Biochemist: The site on gp17, a tail completion protein from Wohlfahrtiimonas chitiniclastica, mixes charged and nonpolar side chains with exposed backbone. How does an antibody Fv cover the greasy parts while giving polar groups partners to replace water?

The target sequence is: MNQLIFNLFYQDDELKKLLTHKGMPQIFSGGLAPLDGALPYVTWQIISKVPTQTMGNQTKNNRSRIQFDIYSSDERQALQIQKLFNQRLERIGYVLRSAGPMREPETKHYRISQDVSFITGDLYE

The starting Fv is: VH: QVQLQQWGAGLLKPSETLSLTCAVYGGSIISALWSWIRQPPGKGLEWIGEITRSLAIYYNPSLKSRVTMSVDTSKNQFSLKVSSVTAADTAVYFCARIHLDMRGMDVWGKGTTVTVSS VL: QSVLTQPPSASGTPGQRVSISCSGSSSELASLDVWWYQQLPGTAPKLLIFYNNNRPSGVPDRFSGSKSGTSASLAISGLRSEDEADYYCAAFPPSLSAHVFGTGTKVTVL

Structural biologist: Every structure and effect on binding here comes from computation, not experiment. Numbering is sequential along each chain. Initially, the target's helical Arg91 is surrounded by VH Leu33, Glu50 and Tyr58 and VL Phe92 and Ser97. VH Thr52 and Ser54 hydrogen-bond to target Glu90, while VL Tyr51 reaches target Ile119 on a strand.

Biochemist: Explain briefly how VH E50S/Y58M changes binding.

Structural biologist: Both CDR-H2 residues lie against target Arg91. Glu50 forms a salt bridge with it, and Tyr58 hydrogen-bonds to the target's Gln87 backbone. The pair is predicted to erode binding severely. No reliable pose emerges. Losing the arginine's countercharge is a plausible cause, but the ring disappears too.

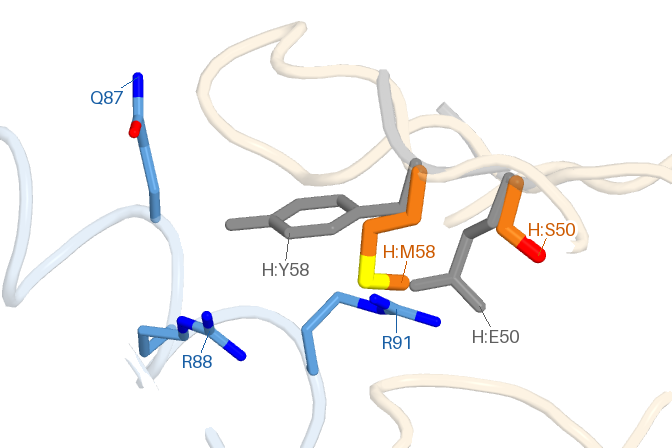
VH E50S/Y58M is overlaid on the earlier pose, with old side chains gray, new ones orange, and target Gln87, Arg88 and Arg91 blue. Throughout, dashed lines are the polar contacts of just the one model drawn; some don't hold up in repeat predictions, and the text doesn't count them.

Biochemist: What consequence does VH M102S/R103Y have?

Structural biologist: In CDR-H3, Met102 has no steady contact, while Arg103 hydrogen-bonds to the target backbone at Glu90 and Gly93 and touches Ile92 and Gly93. Predicted binding becomes weaker. The mutant's placement is uncertain, but tyrosine may serve backbone carbonyls less well than a flexible, positive donor.

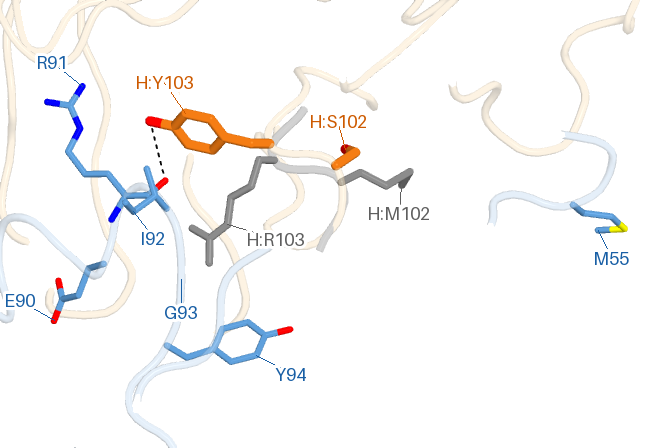
VH M102S/R103Y is shown with target Met55 and Glu90 through Tyr94.

Biochemist: Would VH R103Q with VL P94G hurt the grip?

Structural biologist: VH Arg103 makes those backbone bonds, and VL Pro94 in CDR-L3 rests on target Asn7. Yes, modelled binding weakens greatly. There is no dependable pose to inspect. Lost charge or a floppier loop could each contribute.

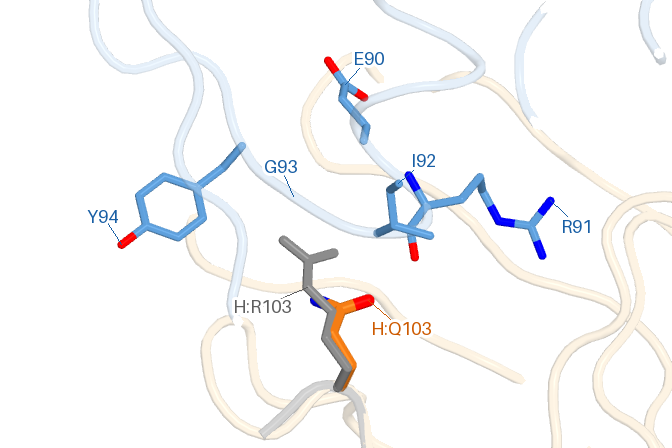
VH R103Q is overlaid on the earlier pose beside target Glu90 through Tyr94.

Biochemist: How does VL S31A/N54K change things?

Structural biologist: Ser31 in CDR-L1 grazes target Leu123, and Asn54 in CDR-L2 brushes target Met55 and Asn61. Predicted binding stays about the same. VL Ala31 now meets Leu123, VL Lys54 meets Asn61 and VL Pro94 reaches target Leu4, but VH Asp101 loses its salt bridge to target Arg63. These changes may cancel. The starting Fv remains the running best.

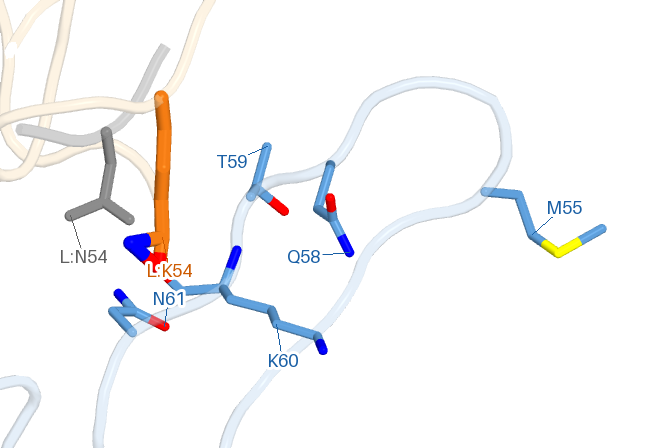
VL N54K is shown with target Met55 and Gln58 through Asn61.

Biochemist: What follows from VH Y58F/R103K?

Structural biologist: Tyr58 touches target Arg91 and bonds to the Gln87 backbone, while Arg103 bonds to the target backbone at Glu90 and Gly93. Predicted binding becomes stronger, making this the running best. VH Phe58 gives up its hydrogen bond and lies against target Arg88 and Arg91. VH Lys103 keeps the backbone bonds and adds contact with Arg91. VH Thr52 also reaches Arg91 and VL Pro94 reaches target Leu4, though the VH Asp101 salt bridge goes. Closer packing around the helix may explain the gain, but neither substitution can be credited alone.

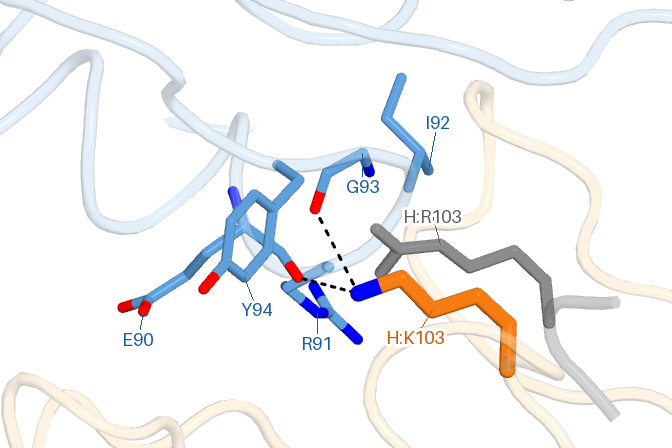
VH R103K is shown with target Glu90 through Tyr94.

Biochemist: Would adding VH L33Y/F58D hurt the grip?

Structural biologist: Leu33 in CDR-H1 touches target Arg91, and Phe58 covers target Arg88 and Arg91. Yes, binding is expected to weaken sharply. The mutant cannot be placed reliably. Tyrosine might crowd the helix, and aspartate removes a broad packing surface.

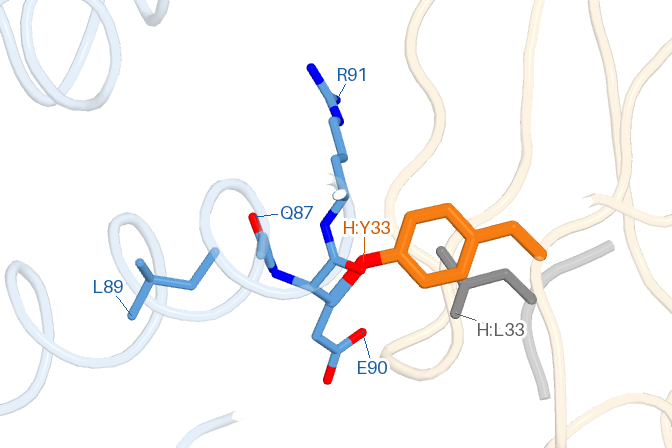
VH L33Y is shown with target Gln87, Leu89, Glu90 and Arg91.

Biochemist: Describe how VL F92D/S97L changes binding.

Structural biologist: In CDR-L3, Phe92 sits against target Arg91 and Ile92, and Ser97 hydrogen-bonds to that arginine through both backbone and side chain. Computed binding erodes badly. The new contacts are uncertain, but losing a nonpolar cover and a hydroxyl together probably disrupts the arginine's surroundings.

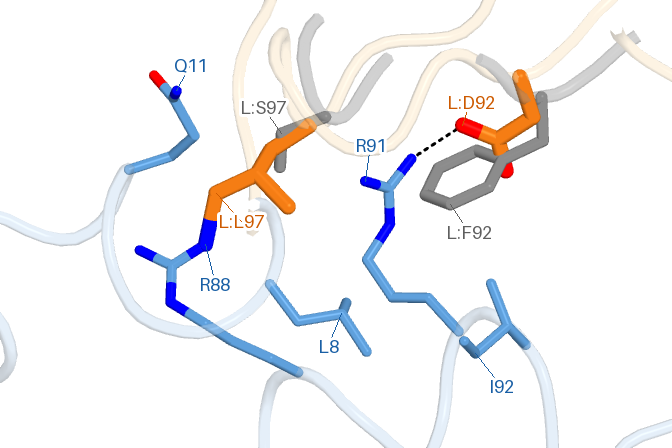
VL F92D/S97L is shown with target Leu8, Gln11, Arg88, Arg91 and Ile92.

Biochemist: What consequence does VH F58D have alone?

Structural biologist: It replaces the ring lying on target Arg88 and Arg91. Predicted binding becomes far weaker, with no trustworthy pose. An acid looks attractive beside arginines, but they also offer methylene chains and flat faces, which probably suit a ring better. This substitution could account for the VH L33Y/F58D result, so the effect of VH Tyr33 remains unknown.

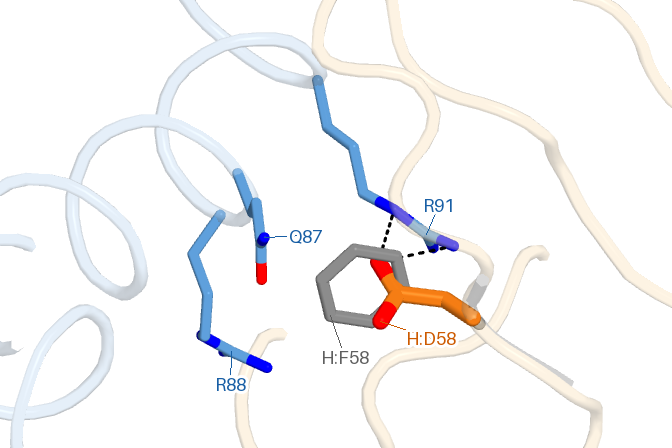
VH F58D is shown with target Gln87, Arg88 and Arg91.

Biochemist: Would VL D33H loosen the hold?

Structural biologist: Asp33 in CDR-L1 hydrogen-bonds to the target's Gly121 backbone. No, binding is predicted to hold about steady. Histidine bonds to the target's Thr120 backbone instead and touches Asn61, Ile119 and Thr120. The added contact may merely repay what the aspartate provides, and the substitution is not carried forward.

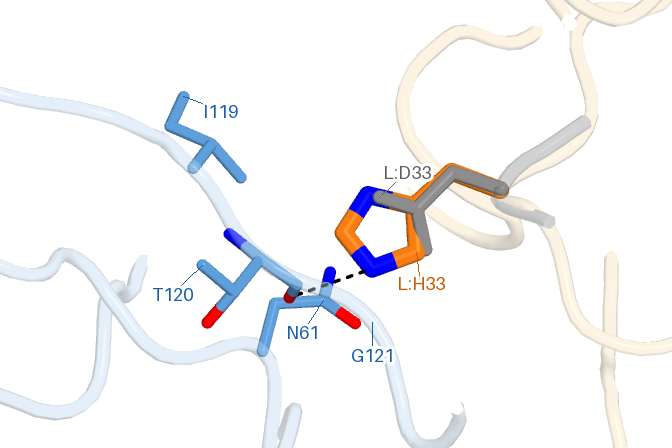
VL D33H is shown with target Asn61, Ile119, Thr120 and Gly121.

Biochemist: How does VH A56G/F58Y alter binding?

Structural biologist: Ala56 in CDR-H2 touches target Gln87, and Phe58 meets target Arg88 and Arg91. Modelled binding falls steeply, and the pose is unresolved. Since the starting Fv accommodates VH Tyr58, I suspect glycine's missing methyl and extra flexibility, although that substitution is not isolated.

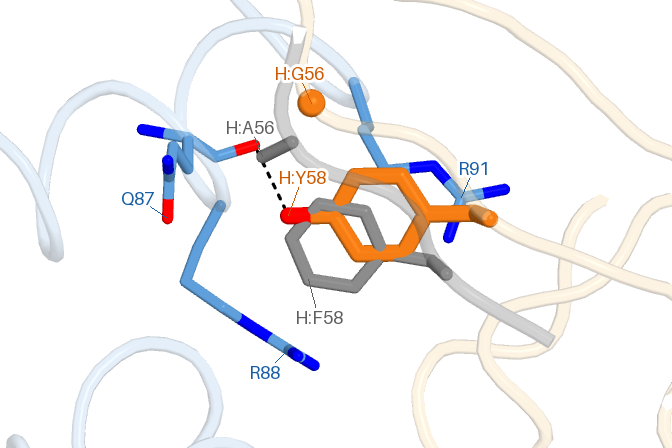
VH A56G/F58Y is shown with target Gln87, Arg88 and Arg91.

Biochemist: What is the effect of VH F58E with VL S95Y?

Structural biologist: VH Phe58 covers the same arginines, and VL Ser95 in CDR-L3 contacts target Asn7. Predicted binding becomes much weaker. No convincing arrangement emerges. A longer acid may be no better a replacement for the ring than aspartate, though the bulky tyrosine could also interfere.

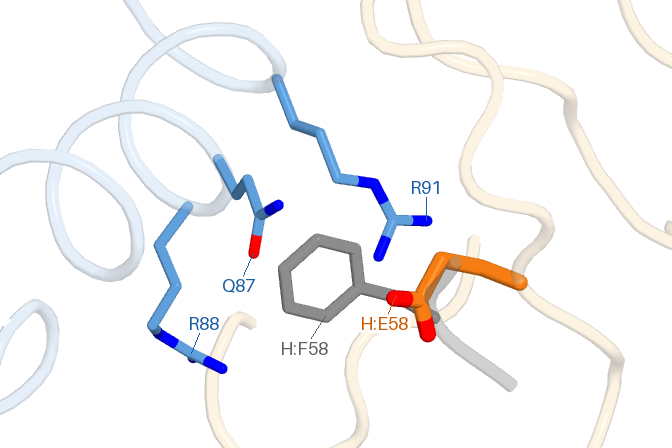
VH F58E is shown with target Gln87, Arg88 and Arg91.

Biochemist: Would VH L33N with VL Y51F hurt the grip?

Structural biologist: In the running best, VH Leu33 touches target Arg91, and VL Tyr51 in CDR-L2 rests on target Ile119 without its initial hydrogen bond. No, predicted binding improves greatly, and this mutant becomes the running best. VH Asn33 hydrogen-bonds to the target's Glu90 backbone, and VL Phe51 contacts target Ile119 and Thr120. Meanwhile, VH Thr52 leaves Arg91 and VH Ser54 loses its backbone bond to Glu90. Supplying a polar partner and shedding an underused hydroxyl could both help, but their shares cannot be separated.

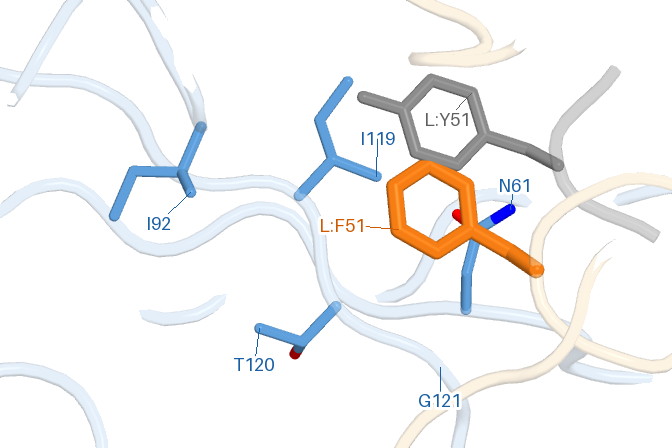
VL Y51F is shown with target Asn61, Ile92, Ile119, Thr120 and Gly121.

Biochemist: Explain what VL N53Q/N54H does.

Structural biologist: Both CDR-L2 asparagines now touch target Lys60. The pair erodes predicted binding, so it is not kept. VL Gln53 shifts to target Leu123, while VL His54 touches target Thr59 and Lys60 and bonds to the latter's backbone. The VH Asp101 backbone also gains a bond to target Asn61. These contacts do not explain the decline.

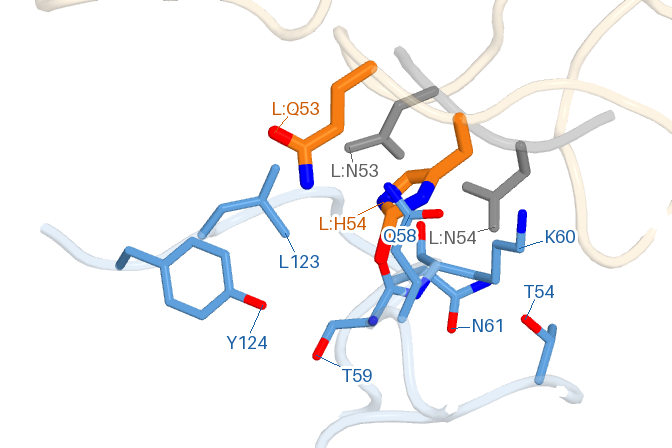
VL N53Q/N54H is shown with target residues including Thr59, Lys60, Asn61 and Leu123.

Biochemist: What consequence does VL F51L have?

Structural biologist: Phe51 lies against target Ile119 and Thr120. Computed binding becomes stronger, giving a new running best. Leucine keeps only the Thr120 contact, while VH Asp101 now touches Ile119 and VH Lys103 bonds to its backbone. The smaller side chain probably makes room for CDR-H3 to reach that strand.

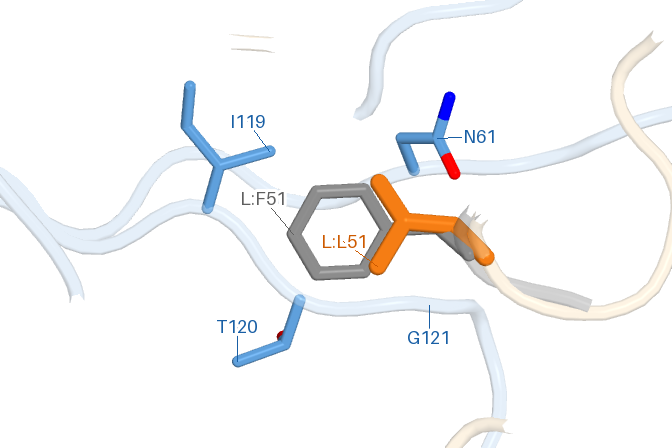
VL F51L is shown with target Asn61, Ile119, Thr120 and Gly121.

Biochemist: Which design comes out best overall?

Structural biologist: The one carrying VH L33N/Y58F/R103K and VL Y51L. It has a confidently modelled interface and is predicted to bind far better than the starting Fv.

Its sequence is: VH: QVQLQQWGAGLLKPSETLSLTCAVYGGSIISANWSWIRQPPGKGLEWIGEITRSLAIFYNPSLKSRVTMSVDTSKNQFSLKVSSVTAADTAVYFCARIHLDMKGMDVWGKGTTVTVSS VL: QSVLTQPPSASGTPGQRVSISCSGSSSELASLDVWWYQQLPGTAPKLLIFLNNNRPSGVPDRFSGSKSGTSASLAISGLRSEDEADYYCAAFPPSLSAHVFGTGTKVTVL

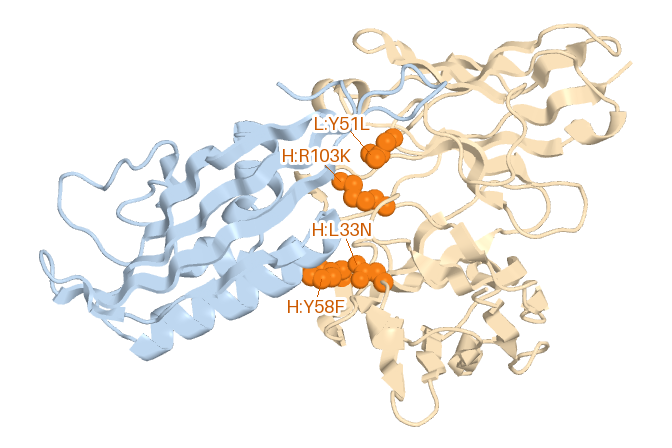
The whole final complex shows the target in pale blue and the binder in pale orange, with side chains that differ from the start as orange spheres.

Biochemist: So what does this target want from a binder?

Structural biologist: The predictions favor enclosing target Arg91 with an acid at VH 50, aromatic rings at VH 58 and VL 92, and a small hydroxyl side chain at VL 97. They favor polar partners for target Glu90 at VH 33, 52 and 54, and a flexible positive donor at VH 103 for exposed backbone. Beside target Ile119 and Thr120, VL 51 does best with a modest nonpolar side chain, leucine rather than phenylalanine.

They argue against an acid at VH 58, despite the nearby positive charge. More tentatively, because the evidence comes from paired substitutions, they disfavor stripping away the other partners of target Arg91, neutralizing VH 103, or putting glycine at VH 56 or VL 94. Extra contacts from VL 31, 33, 53 and 54 bring no predicted gain in these mutants, so fit around the helix and strand appears to matter more than simply touching more of the target.